The target is LYR motif-containing protein 2 from Elasmobranchii.

Target sequence: MAAGRFPAGVLSFKQFMHRQKVLSLYRKILKVIDEIPNEGDKQYLKNWARQEFKQNKNATDEDAVRMMFTHGNLQLKELENMLRLAK

Starting nanobody, numbered sequentially along the chain: QVQLAETGGGLVQPGGARTLSCAASESVSRMLYMGWYRQAPGKPRELVAEIPILGFTAYGDSLKGRFTISRDNAANTVNLQMNNLAPEDTALYYCNAKRISRGGTEEYWGQGTQVTVSS

Every structure and outcome here is computed, and no binding has been measured.

The first variant is G55Q, in CDR2, where the binder's glycine makes a backbone hydrogen bond to the target's Gln75. If I had to sum up the predicted effect in a word, it'd be neutral. Glutamine keeps that bond and reaches the target's Trp48, but the extra contact apparently adds little. The starting design remains the incumbent.

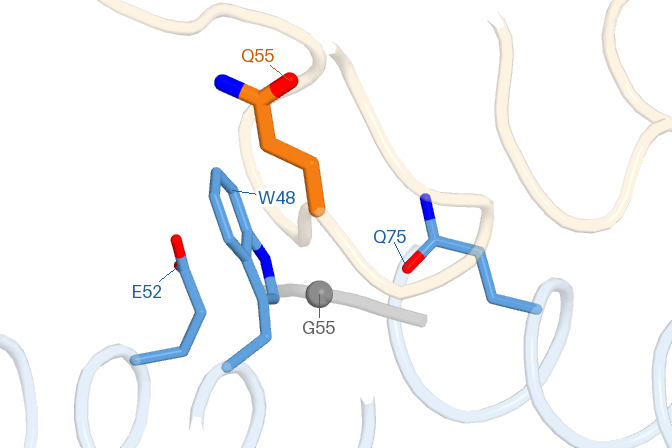
G55Q beside the target's Trp48, Glu52 and Gln75, with the old side chain gray, the new one orange and target residues blue. Only one of the repeated predictions is pictured each time, with dashes for its possible hydrogen bonds; the description keeps to bonds found in a majority of the models.

Consider E50Y/F56L, both in CDR2. Glu50 hydrogen-bonds to the target's Tyr44, while Phe56 lies against the target's Glu52 and bonds to it through the backbone. Relative to the incumbent, predicted affinity is neither raised nor lowered. The variant cannot be placed reliably on the target, so the tie says little about either mutation, and neither is kept.

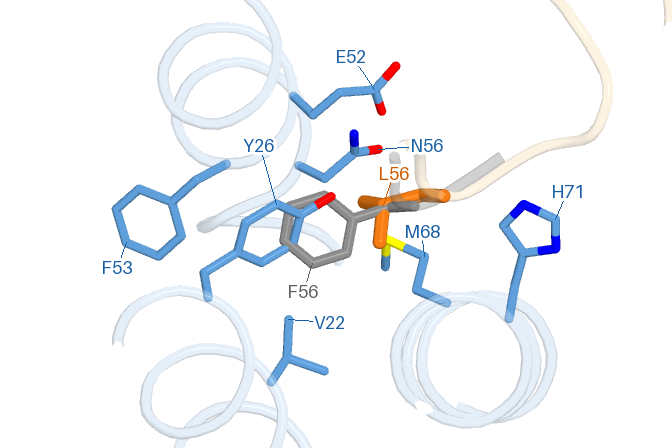
F56L with the target's Val22, Tyr26, Glu52, Phe53, Asn56, Met68 and His71.

P52N replaces a CDR2 proline that rests on the target's Trp48. With this mutation, the modelled interaction is reinforced. Asparagine settles against the target's Tyr44 and Leu45, and neighboring contacts shift. The binder's Phe56 reaches Ala49, and its Arg71 and Asn73 form a salt bridge and a hydrogen bond with Glu78, although its Ile53 loses a backbone bond to Gln75. Releasing proline's backbone constraint may let the loop seat better. This variant becomes the incumbent.

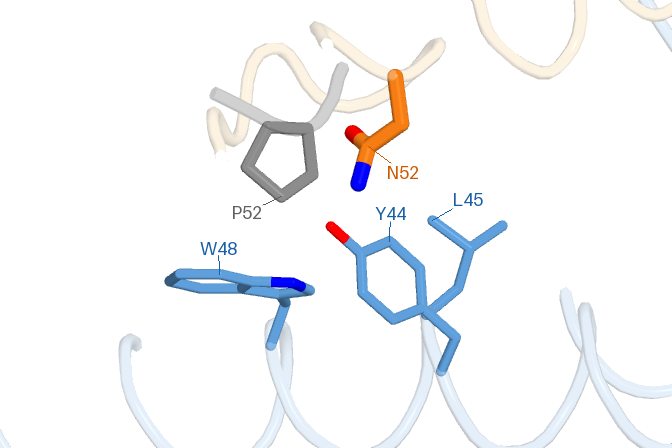
P52N with the target's Tyr44, Leu45 and Trp48.

R30S/G103R changes two loops. Arg30 in CDR1 leans on the target's Leu85 and hydrogen-bonds to its backbone, while Gly103 in CDR3 has no lasting contact. Predicted binding improves. Serine still touches Leu85, without the bond, and the new arginine finds no steady partner. Elsewhere, the binder's Asn52 gains a hydrogen bond to Tyr44 and its Phe56 leaves Ala49. That new bond may help, but neither mutation can be credited alone. Both are carried forward.

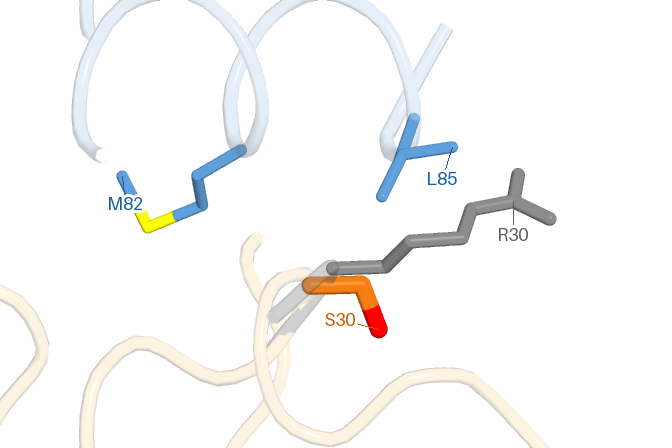
R30S with the target's Met82 and Leu85.

Next is T105S in CDR3. This threonine bonded to the target's Asp41 in the starting design, but has no steady contact in the incumbent. In a word, the prediction is better. Serine restores the hydrogen bond, perhaps because a hydroxyl with no neighboring methyl group can turn more easily toward the carboxylate. The mutation joins the incumbent.

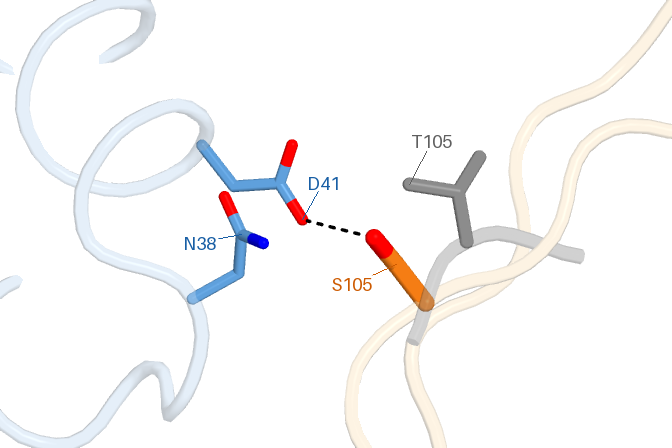
T105S with the target's Asn38 and Asp41.

Consider Y33R, at a CDR1 tyrosine that sits against the target's Tyr44. Computed affinity stays about level. Arginine touches the same ring, suggesting that its long chain and flat tip can stand in for an aromatic side chain here. The incumbent keeps its tyrosine.

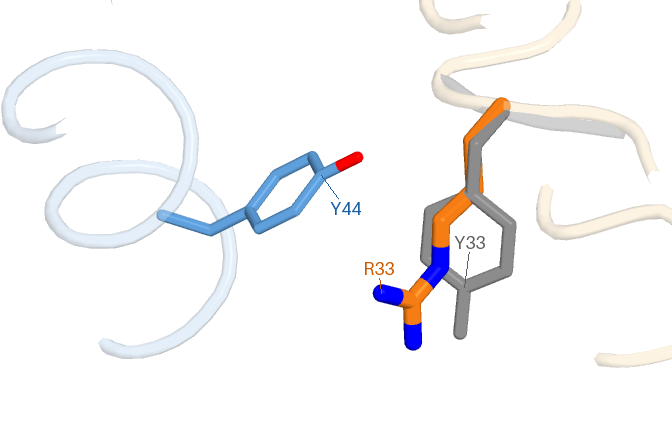
Y33R beside the target's Tyr44.

R99F swaps out a CDR3 arginine that has no consistent contact with the target. The modelled interaction is undermined. Phenylalanine finds no partner either, and the changes appear elsewhere: the binder's Ile53 loses Leu79 and its Asn73 loses the bond to Glu78, while its Arg71 gains a salt bridge to that glutamate. The bulky, nonpolar ring may disturb the fit indirectly. Arg99 stays.

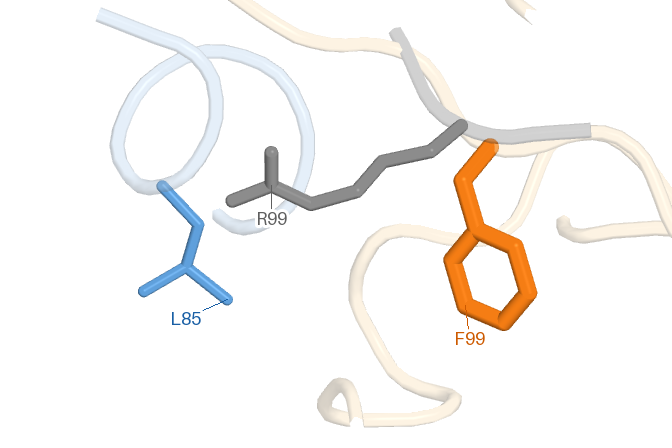
R99F near the target's Leu85.

T57I alters a CDR2 threonine that only grazes the target's Trp48. Predicted binding is essentially unaffected. Isoleucine grazes it too, and the binder's Phe56 regains Ala49. The position is probably too peripheral for added hydrophobicity to pay, and the mutation is dropped.

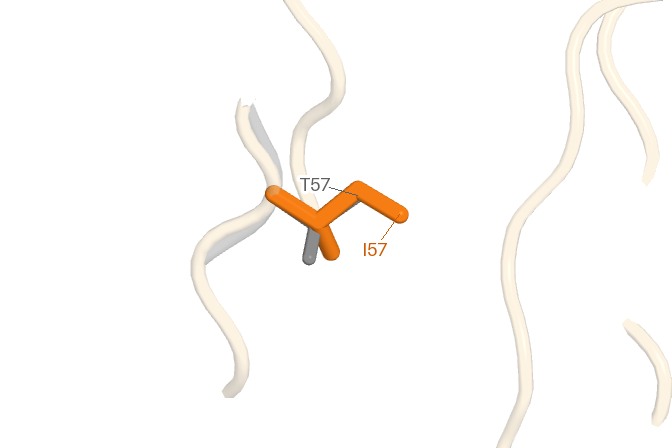
T57I, with no target residue close enough to be drawn.

R102G removes a CDR3 side chain at a position that brushes the target's Ala86 and Lys87. The one-word prediction is neutral. Glycine makes a backbone-to-backbone hydrogen bond with Ala86, which may offset whatever little the arginine supplied. The incumbent is unchanged.

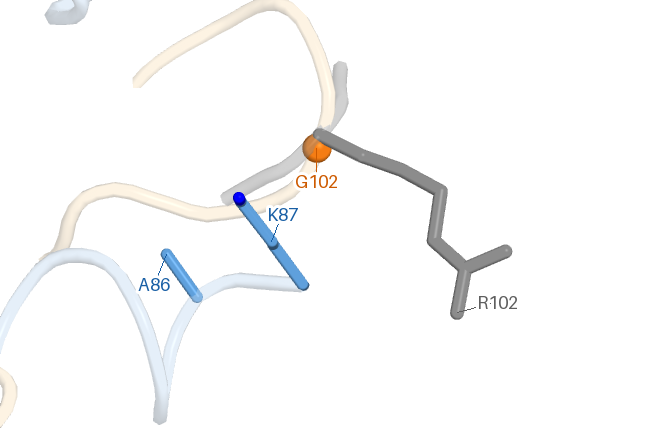
R102G with the target's Ala86 and Lys87.

Now consider R99H, again at the CDR3 arginine with no steady partner. Expected affinity neither rises nor falls. Histidine also makes no lasting contact, while the binder's Phe56 picks up Ala49. Arginine itself seems dispensable, and a smaller, polar ring may be easier to accommodate than phenylalanine. The incumbent holds.

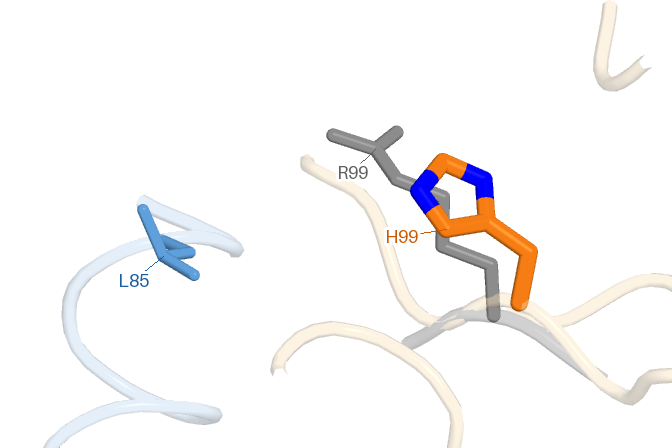
R99H near the target's Leu85.

N52P returns the original proline to CDR2, replacing an asparagine that both touches and hydrogen-bonds to the target's Tyr44. The computed interaction is severely undermined, and no dependable binding pose emerges. Proline cannot donate that bond and restricts the backbone. The starting design did accommodate it, so the later mutations may have made the fit more reliant on asparagine. Asn52 is retained.

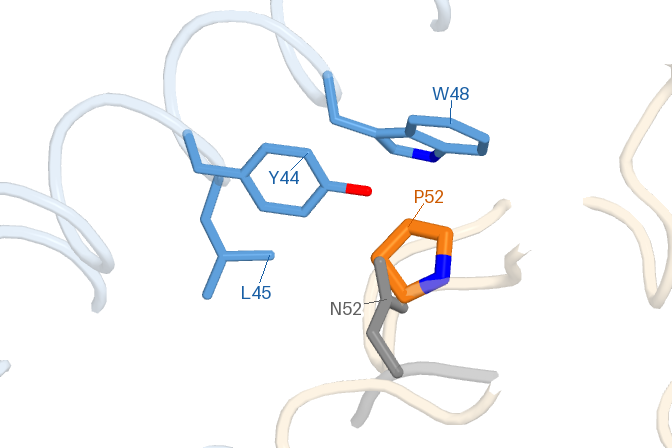
N52P with the target's Tyr44, Leu45 and Trp48.

L54D/F56M changes two hydrophobic CDR2 residues. Leu54 nestles among the target's Leu45, Gln75 and Leu79, with a backbone bond to Gln75, and Phe56 lies against the target's Trp48 and Glu52. Predicted binding suffers badly, and the variant's placement is uncertain. Burying a carboxylate among leucines is a plausible cause, though losing the aromatic ring could also matter, and the pair does not separate them. Both are discarded.

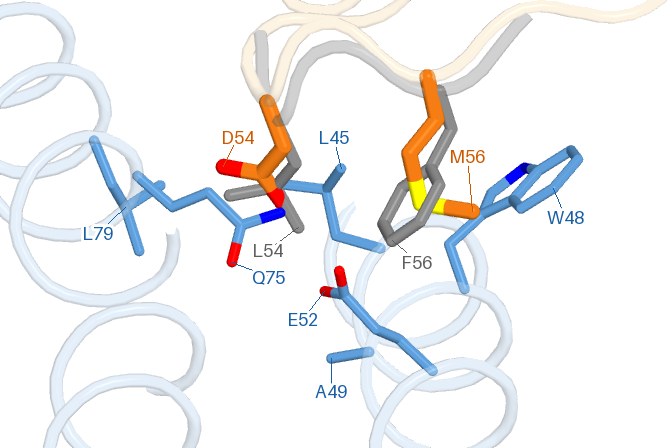
L54D/F56M laid onto the incumbent's pose, with the target's Leu45, Trp48, Ala49, Glu52, Gln75 and Leu79.

E50L replaces the CDR2 glutamate that hydrogen-bonds to the target's Tyr44. Summed up, the prediction is much worse. Leucine makes no steady contact, and the binder's Asn73 loses its bond to Glu78. A hydrocarbon side chain cannot accept a hydrogen bond from tyrosine, which likely explains part of the drop. The earlier tie for E50Y/F56L is weak counterevidence, since it came on a different background and without a reliable pose. Glu50 stays.

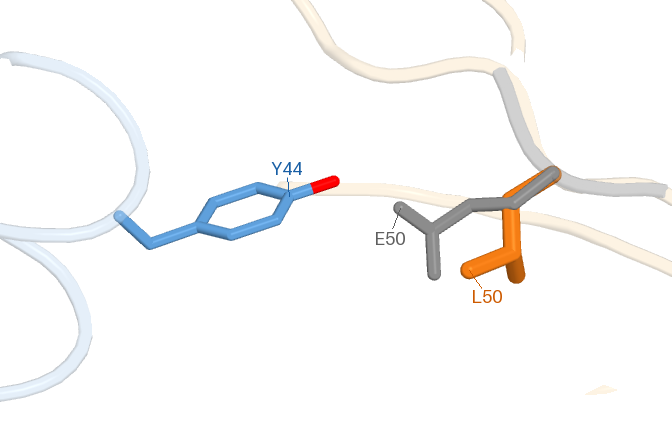
E50L beside the target's Tyr44.

Consider S101L, at a CDR3 serine that skims the target's Pro37 and Ala86. Modelled affinity is about the same. Leucine skims the same two residues, apparently with no pocket to fill, and is not adopted.

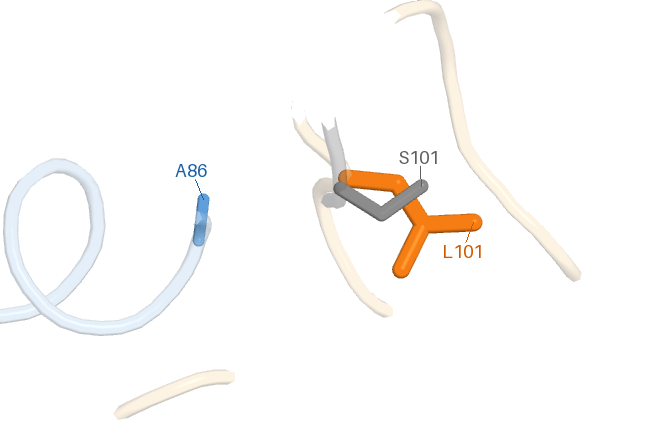
S101L near the target's Ala86.

E50D/N52I changes both CDR2 residues that hydrogen-bond to the target's Tyr44. The predicted interaction is greatly weakened, and the model settles on no trustworthy pose. Aspartate keeps the charge but has a shorter reach, and isoleucine has no polar group in its side chain, so both bonds may be lost. The blame cannot be divided, and the incumbent stands.

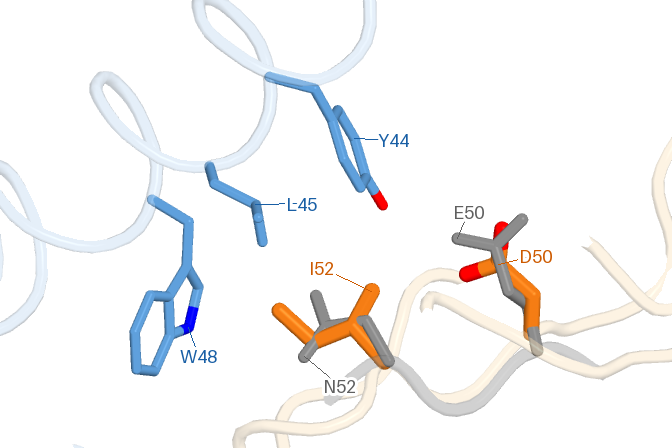
E50D/N52I with the target's Tyr44, Leu45 and Trp48.

Y33R/T57I combines mutations at the CDR1 tyrosine against the target's Tyr44 and the CDR2 threonine at the edge of its Trp48. Computed binding is largely unaffected. Both new residues keep those contacts, and the binder's Ile100 adds one with Leu83. The two are evidently no more useful together than apart, and neither is kept.

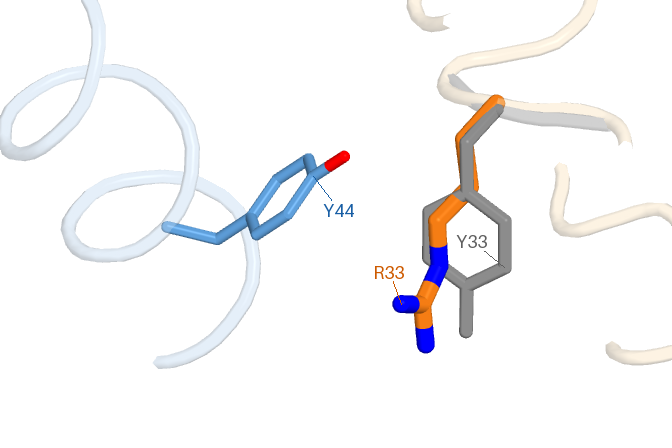
Y33R, from the Y33R/T57I variant, beside the target's Tyr44.

The best design overall carries R30S/P52N/G103R/T105S. It is predicted to bind far better than the start, with a confidently modelled interface.

Final sequence: QVQLAETGGGLVQPGGARTLSCAASESVSSMLYMGWYRQAPGKPRELVAEINILGFTAYGDSLKGRFTISRDNAANTVNLQMNNLAPEDTALYYCNAKRISRRGSEEYWGQGTQVTVSS

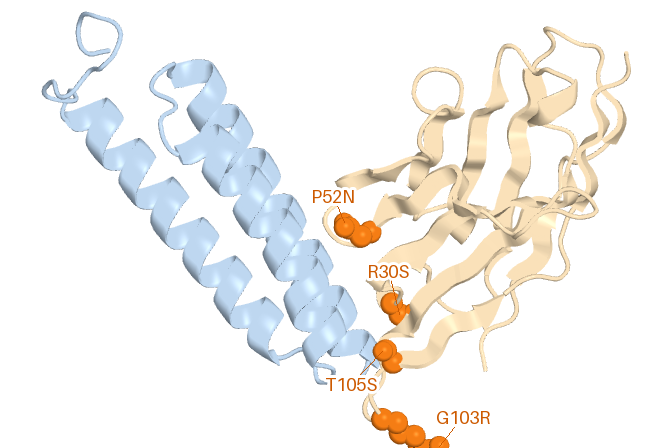
The final complex, with the target pale blue, the binder pale orange and side chains that differ from the start as orange spheres.

The predictions favor a binder that covers this target's hydrophobic helical surface and satisfies the polar groups around it. The clearest preference is at the target's Tyr44, which takes hydrogen bonds from the binder's Glu50 and Asn52. The target's Asp41 suits a small hydroxyl at binder position 105, alongside a salt bridge from Lys98, and its Glu78 accepts a bond from the framework's Asn73.

The nonpolar contact comes from the binder's Leu32, Ile53, Leu54 and Ile100, which together cover the target's Leu45, Leu79, Met82 and Ala86, and from its Phe56 against Trp48. These are best left hydrophobic, though only positions 54 and 56 were tested, and never singly. Binder positions 33, 55, 57, 101 and 102 tolerate the substitutions tried, without predicted gain. The modelled results argue against leucine at 50, proline at 52, phenylalanine at 99, and the pairs E50D/N52I and L54D/F56M.